# Fitting a nanobody to a helical surface of a VOC family protein

How does a binder grip a surface where nonpolar side chains, charged groups and backbone lie side by side? Covering nonpolar atoms is favorable, but a polar group that loses its water needs a new partner. The target, a VOC family protein from Paenibacillus, poses this problem on two helical stretches and nearby loops.

Target sequence: MFERIDTVFVRVPDLEAAKTWYMEVLGLALRWDNDHIAVLALGETPLTLMKTEASSFRPAAEAAFNFYVKDAEAAHRYLQAAGVEVSAVEEGEGVQWFLFQDHCGNALEVCSF

Starting nanobody (VHH): QVQLVESGGGMVQPGGSLRLSCAASGFTLGDFGNSWVRRAPGKGPEWVSTISASSGYTSYADSVKGRFTISRDNAKNTLYLQMNSLKPEDTALYYCTAFGHDYIGDEGEPIAYWGQGTQVTVSS

Folding the sequences together gives this model.
Amino acid sequence: MFERIDTVFVRVPDLEAAKTWYMEVLGLALRWDNDHIAVLALGETPLTLMKTEASSFRPAAEAAFNFYVKDAEAAHRYLQAAGVEVSAVEEGEGVQWFLFQDHCGNALEVCSF
Amino acid sequence: QVQLVESGGGMVQPGGSLRLSCAASGFTLGDFGNSWVRRAPGKGPEWVSTISASSGYTSYADSVKGRFTISRDNAKNTLYLQMNSLKPEDTALYYCTAFGHDYIGDEGEPIAYWGQGTQVTVSS
């Protein structure tokens, strides 16, 4: 019945600004888009930006998924260089992680193991 | 050989203006996204402004919108930050950065270059 996660959605108030940010800062390649969504390549499961009316947009307060990276400390310094607000790198049980925000305040998370 | 060198910092009274410069060598600044990031005493890094590698897109932290302007002169390989209506809260060490990814080839490592920073002090 349920086989895989097809995509993860991130709601954004301005699709073109979000495309620019996710492509330039996170380095995600555009697969395809239309007036309502932009599908970005990300390993096996794509990330889909979904346009939401600016008047009703509320940044996600918690990360619903995380990004795997090979080196959390390196990703942390990179995101800082790109001007991204990041939390301190946490460690435990062979896992490192931290939180960051996209350009419109959505909570996102990085992990490494 | 890669280097970013900030300049133009100094002491200024509230309401004053400064223009920061960041000269790049060993690479082409406009092939990357560029940011200004500041660190106030006893605080962590705070993003100020970004100009994208593609022409025309700039963004600013809410705390500086309308007062600061980022620009890039590709002929001089130099990034600028024009700072107007300065406040004591703007006192910080200001860093220039360049960031990007290699889209062609491997799942590339992120590229981040940082300058050493230039001090801005706003005091009455």

All structures here, and all verdicts on whether a change helps, harms or preserves binding, are computed rather than measured. Residues are numbered sequentially along each chain, not by an antibody scheme.

In the starting design, the binder's CDR2 loop meets target Thr20 and Glu24. CDR3 lies across target Val25 to Gly27, Tyr78, Ala81 and Ala82, while framework Trp47 and Trp114 cover target Gln80, Ala81 and Gly83 between them. Each variant is made from, and compared with, the best design so far, called the current lead.

## 1. P110W

Binder Pro110, in CDR3, rests against target Tyr78 and is replaced by tryptophan. By the model, this variant is far less likely to bind than the starting design. No reliable pose emerges, so we can only infer that the bulky indole does not fit, or that the loop depends on proline's restricted backbone.

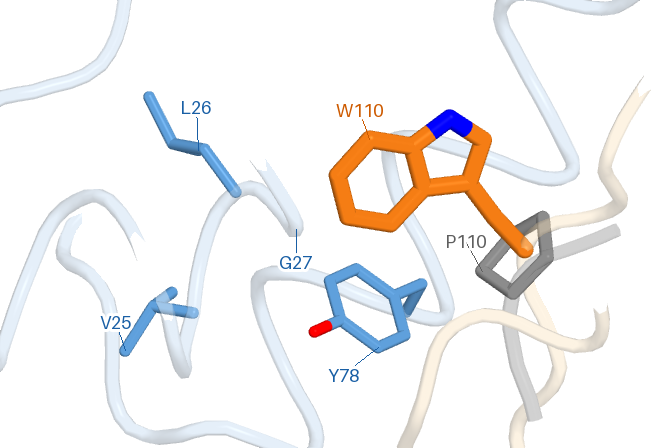
P110W is shown with target Val25, Leu26, Gly27 and Tyr78, with the old side chain gray, the new one orange and target residues blue, as in all close-ups. In every panel, a dashed line is a polar contact in that particular model; a bond that most other predictions lack is treated as absent in the text.

## 2. T97N

At the base of CDR3, Thr97 touches target Ala81 and hydrogen-bonds to its backbone. Asparagine in its place makes binding less likely in the model, and the complex cannot be placed with confidence. Asparagine can also form hydrogen bonds, so the loss probably reflects threonine's particular reach and branched shape.

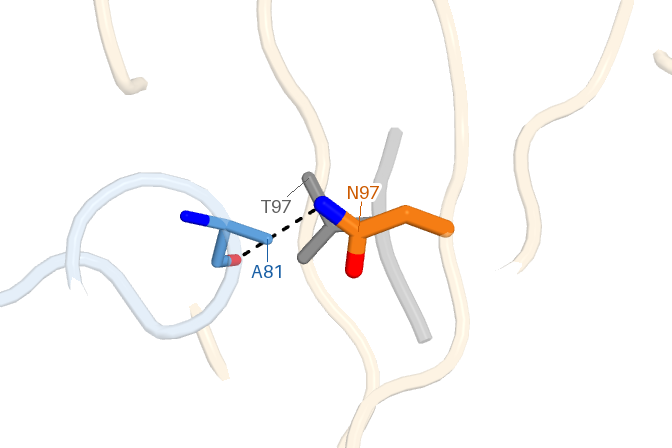
T97N is shown beside target Ala81.

## 3. T97R

The same threonine, the partner of target Ala81, now becomes arginine. The predicted likelihood of binding falls sharply. There is no dependable pose to inspect, but a long, charged side chain plausibly has little room so close to the target's backbone.

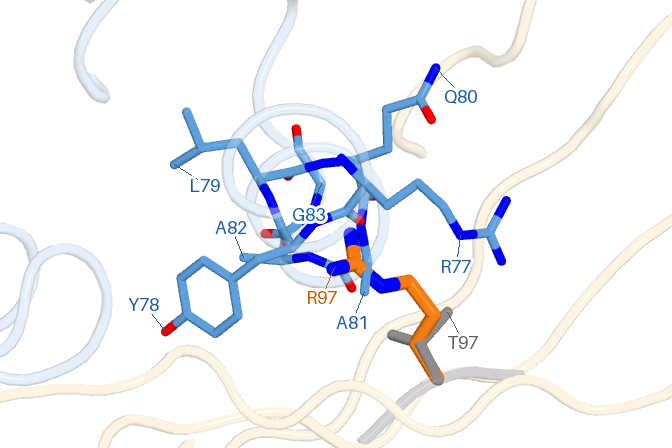
T97R is laid onto the earlier design's pose, beside target Arg77 through Gly83.

## 4. S55N

Ser55 in CDR2, which has no consistent contact with the target, becomes asparagine. The model finds this variant more likely to bind, and it becomes the current lead.

Asn55 has no consistent contact either, but binder Ser52 gains a hydrogen bond to target Glu24. The benefit may therefore be indirect, arising from the conformation of CDR2.

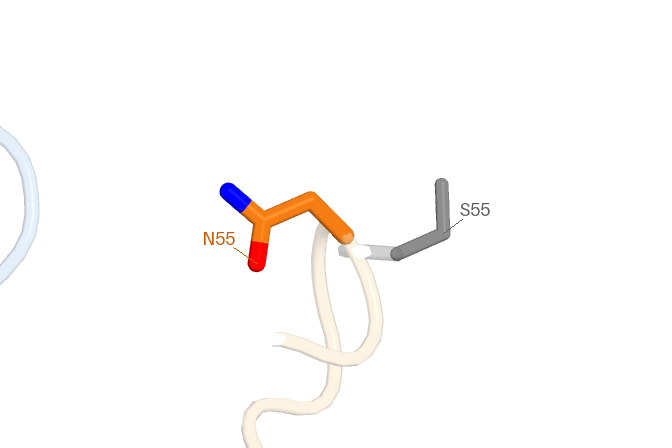
S55N is shown with no target residue close enough to draw.

## 5. G33Y

Tyrosine replaces Gly33, a CDR1 residue that only grazes target Glu24. Binding becomes much less likely, according to the model, which settles on no convincing pose. Glycine takes up minimal space and allows unusual backbone angles, and either property could matter here.

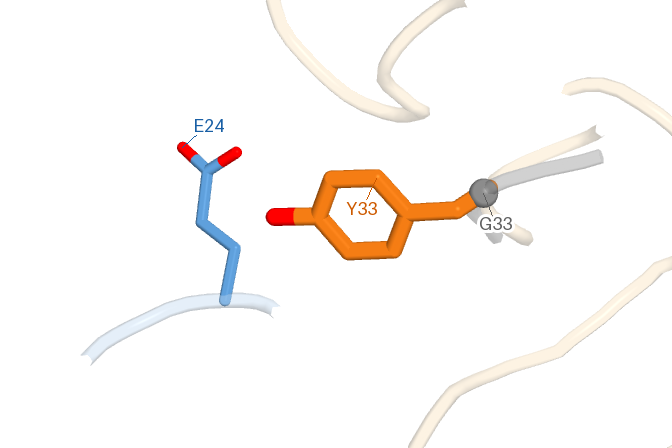
G33Y is shown near target Glu24.

## 6. S52M

In the current lead, Ser52 of CDR2 hydrogen-bonds to target Glu24. With methionine there, the design is far more likely to bind by the model, and the change is carried forward alongside S55N.

Met52 lies against target Thr20, Trp21 and Glu24. Binder Ser54 recovers the hydrogen bond to Glu24 seen in the starting design, and binder Asn55 gains one to Thr20. A likely explanation is a division of labor: the flexible, nonpolar methionine covers carbon atoms on the helix while its neighbors satisfy the polar groups.

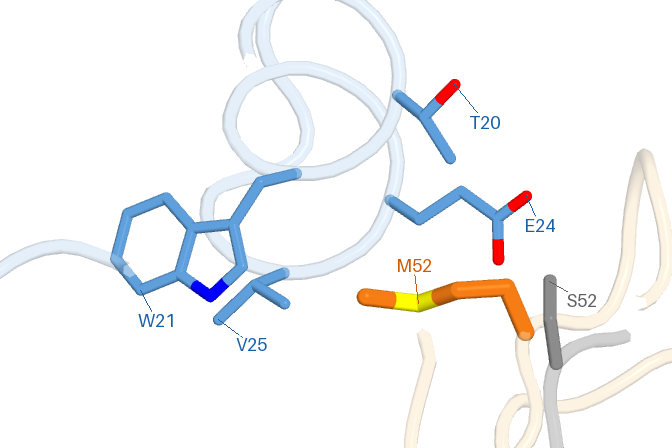
S52M is shown with target Thr20, Trp21, Glu24 and Val25.

## 7. G100Y

Gly100 in CDR3, in faint contact with target Tyr78, becomes tyrosine. The computed chance of binding drops. Despite its size, the new ring still only brushes Tyr78, so it may disturb the loop without adding useful packing.

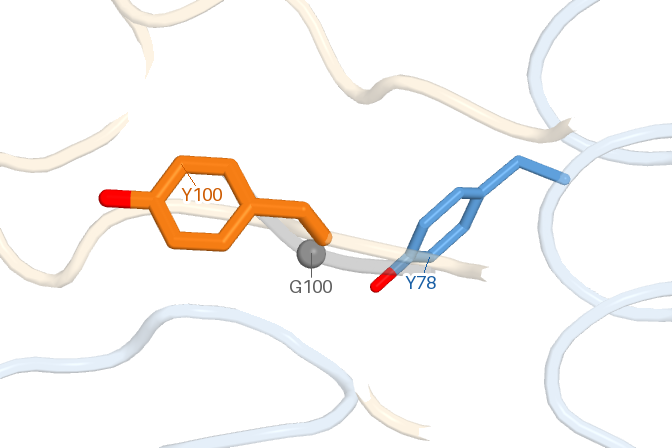
G100Y is shown beside target Tyr78.

## 8. L29I

Leu29 in CDR1 makes no lasting contact with the target and is exchanged for its isomer, isoleucine. The variant is about as likely to bind as the current lead, by the model, and is not adopted. Ile29 also lacks a lasting contact, consistent with a conservative change outside the interface.

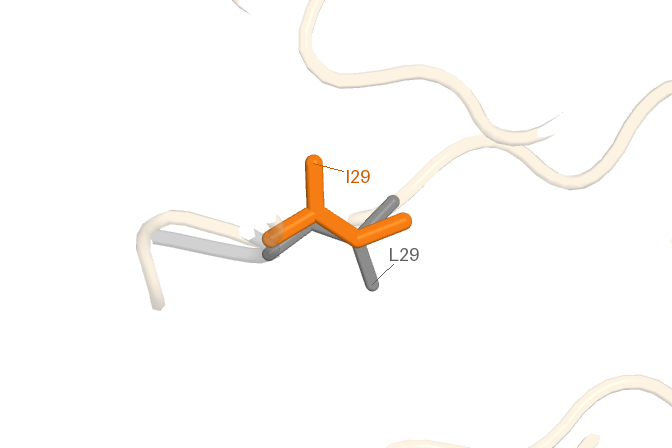
L29I is shown with no target residue near enough to include.

## 9. H101Y

His101 in CDR3 sits against target Leu26, Gly27 and Tyr78. Changing it to tyrosine leaves the predicted likelihood of binding essentially unchanged, and the current lead keeps histidine.

Tyr101 retains those contacts, also touches target Val25, and hydrogen-bonds to the backbone of Val25 and Leu26. Why is there no gain? Perhaps the new bonds merely repay the cost of removing water from the groups that form them.

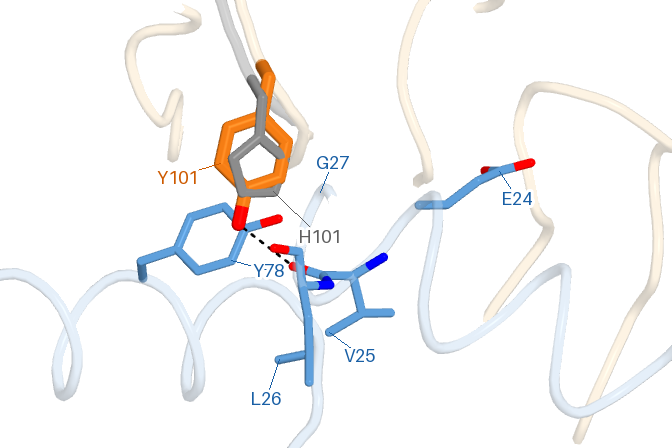
H101Y is shown with target Glu24 through Gly27 and Tyr78.

## 10. F99K

Phe99 in CDR3 spans both helical stretches, touching target Val25, Tyr78, Ala81 and Ala82. With lysine substituted, the model rates binding as far less likely and gives no trustworthy pose. This patch is largely nonpolar, so a charge placed on it would presumably lose water without finding a partner.

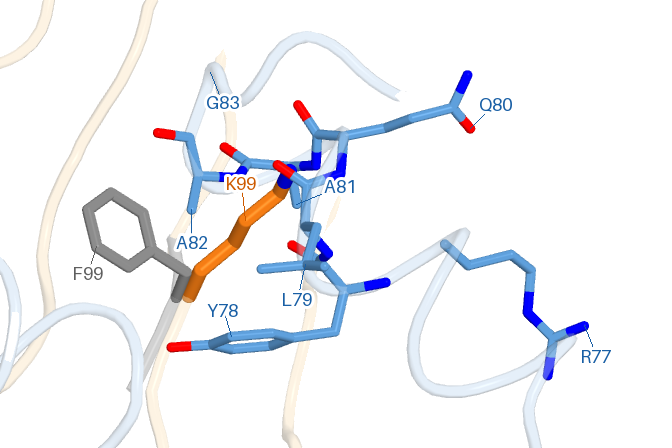
F99K is laid onto the earlier design's pose, beside target Arg77 through Gly83.

## 11. S35D and A112V

Ser35 in CDR1, which hydrogen-bonds to the backbone of target Ala81 in the current lead, becomes aspartate. Ala112 in CDR3, which touches target Tyr78, becomes valine. Together they leave the design much less likely to bind in the model.

The binder shifts to a different patch. Asp35 forms a salt bridge with target Arg31, and Val112 meets target Ala29, Leu30 and Arg31. Binder Thr97 loses its packing against Ala81, and binder Phe99 leaves Tyr78 and Ala81. Either charge near the target backbone or extra bulk near Tyr78 could be responsible, and this variant cannot separate them.

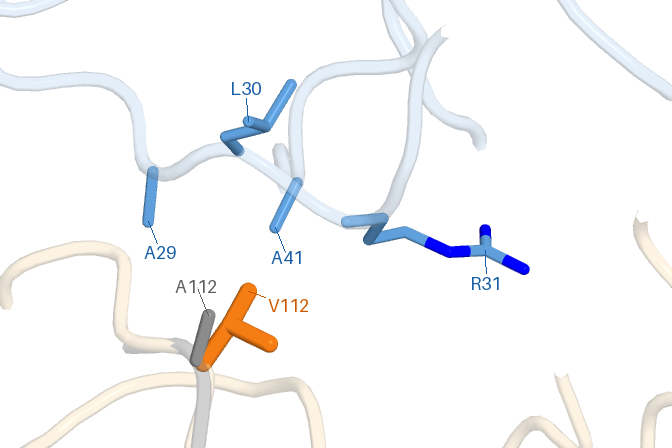
A112V is shown with the old binder laid onto the new pose, near target Ala29, Leu30, Arg31 and Ala41.

## 12. F99M

Methionine now replaces binder Phe99 against target Val25, Tyr78, Ala81 and Ala82. The modelled likelihood of binding drops steeply, and no pose is well defined. Since both charged lysine and nonpolar methionine fare poorly, hydrophobicity alone seems insufficient. The site probably favors the broad, rigid shape of the ring.

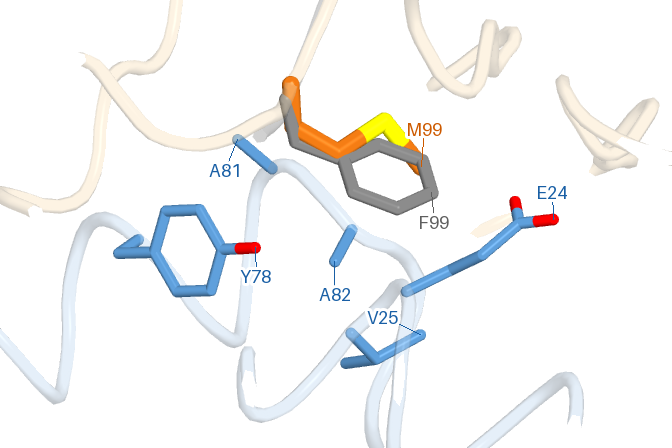
F99M is shown with target Glu24, Val25, Tyr78, Ala81 and Ala82.

## 13. T50P

Thr50 in CDR2 lightly touches target Ala82 and is changed to proline. By the model, the result is less likely to bind.

Pro50 skims target Ala82 and Gly83, while binder Met52 and Asn55 gain packing against target Val25 and Thr20, respectively. These contacts do not explain the decline. One possibility is that proline, lacking a backbone NH, unsettles the strand leading into the loop.

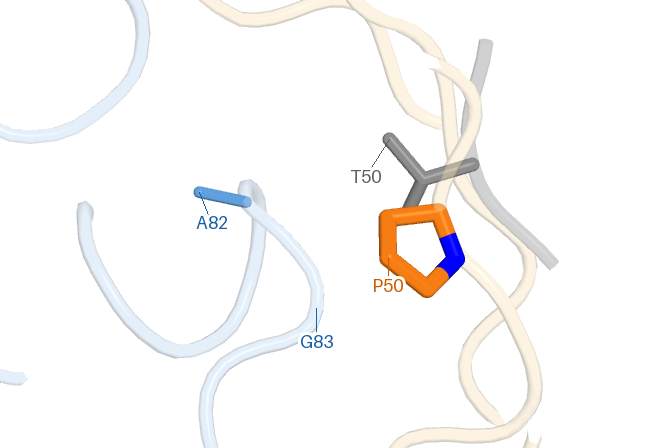
T50P is shown near target Ala82 and Gly83.

## 14. H101N

Binder His101, in contact with target Leu26, Gly27 and Tyr78, becomes asparagine. This lowers the predicted chance of binding. Asn101 still meets Leu26 and Gly27 but no longer reaches Tyr78. Histidine and tyrosine both reach it and fare alike, which suggests that an aromatic ring is the useful feature here.

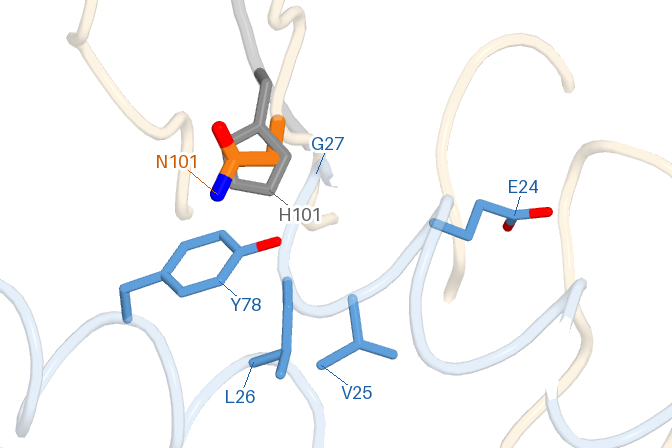
H101N is shown with target Glu24 through Gly27 and Tyr78.

## 15. L29I and G108L

Leu29 in CDR1 becomes isoleucine, and Gly108 in CDR3 becomes leucine. Neither original residue holds a steady contact with the target. The pair makes binding more likely, by the model, and both changes enter the current lead.

Ile29 still has no steady contact, and Leu108 just reaches target Gly27. Because L29I alone is neutral in the same background, G108L probably supplies the gain, although the two could cooperate. So light a contact hardly explains it, and leucine may instead restrict the loop's flexibility.

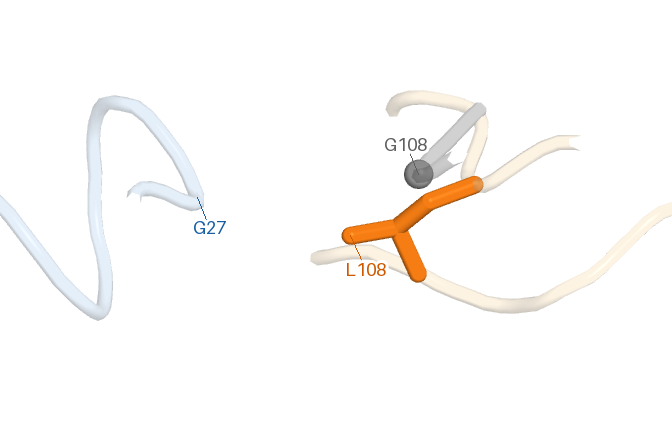
G108L is shown near target Gly27.

## 16. P110V

Valine, close to proline in size, replaces binder Pro110 against target Tyr78. The model judges this variant less likely to bind.

Val110 keeps the Tyr78 contact, and binder His101 gains one with target Val25, so lost contacts are not the evident cause. With tryptophan also disfavored, proline likely helps shape CDR3, and excess bulk may add a further penalty.

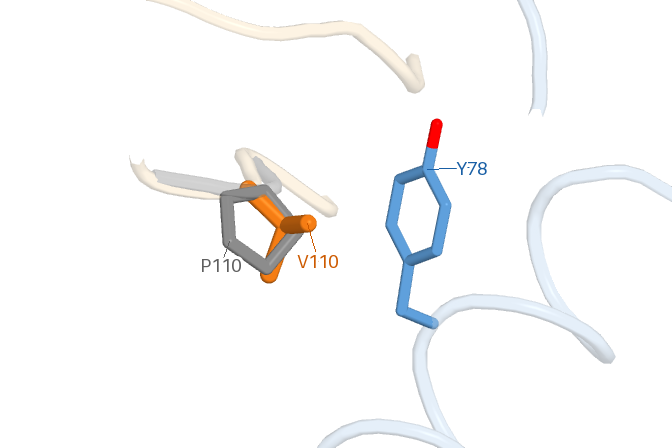
P110V is shown beside target Tyr78.

## 17. A53N and F99L

Ala53 in CDR2, whose backbone hydrogen-bonds to target Glu24, becomes asparagine. Binder Phe99, lying on target Val25, Tyr78, Ala81 and Ala82, becomes leucine. Binding is predicted to be far less likely.

Asn53 preserves the backbone bond, but Leu99 loses Val25 while keeping the other contacts. Binder Thr97 loses both its hydrogen bond and its packing with Ala81, and binder Ala112 leaves Tyr78. The other changes at position 99 make the missing ring a plausible cause, but neither change here is tested alone.

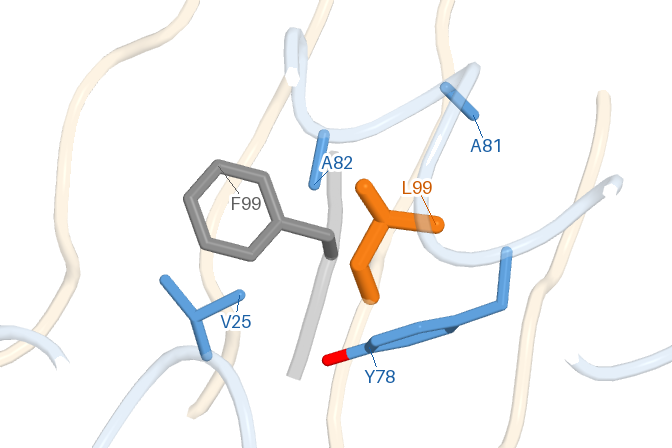
F99L is shown with target Val25, Tyr78, Ala81 and Ala82.

## The final design

The best design is variant 15, which carries L29I, S52M, S55N and G108L. By the model, it is far more likely to bind than the starting design. Its interface is confidently predicted and also includes binder Tyr57 against target Ala17 and a salt bridge from binder Glu107 to target Lys70.

Final sequence: QVQLVESGGGMVQPGGSLRLSCAASGFTIGDFGNSWVRRAPGKGPEWVSTIMASNGYTSYADSVKGRFTISRDNAKNTLYLQMNSLKPEDTALYYCTAFGHDYIGDELEPIAYWGQGTQVTVSS

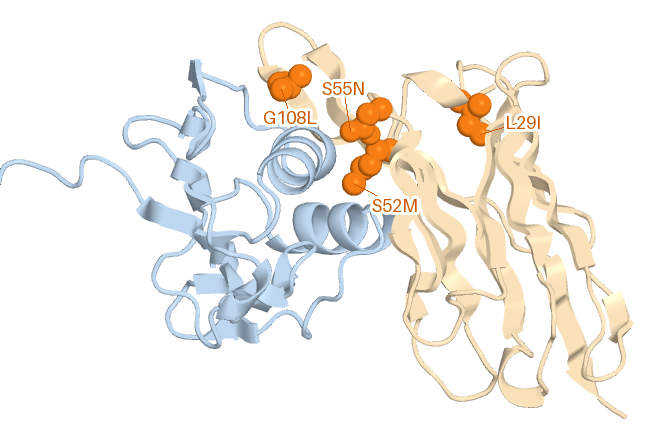
The whole final complex is shown with the target pale blue, the binder pale orange and side chains that differ from the start as orange spheres.

## What this target wants from a binder

The predictions favor a closely fitted CDR3 around target Tyr78 and Ala81. On the binder, that means phenylalanine at 99 to bridge the helices, compact threonine at 97 to bond to the target backbone, proline at 110, and an aromatic residue, histidine or tyrosine, at 101. Framework Trp47 and Trp114 extend this surface, though no variant tests them.

Along target Thr20 to Glu24, the predictions favor methionine at binder position 52 for packing, with Ser54 and Asn55 supplying hydrogen bonds. Leucine at binder position 108 appears helpful at the rim.

They disfavor tyrosine in place of binder Gly33 or Gly100, proline at 50, long charged side chains at 97 or 99, and Asp35 combined with Val112. Added contacts alone do not ensure better predicted binding, so each should be weighed against its likely cost in displaced water and altered loop shape.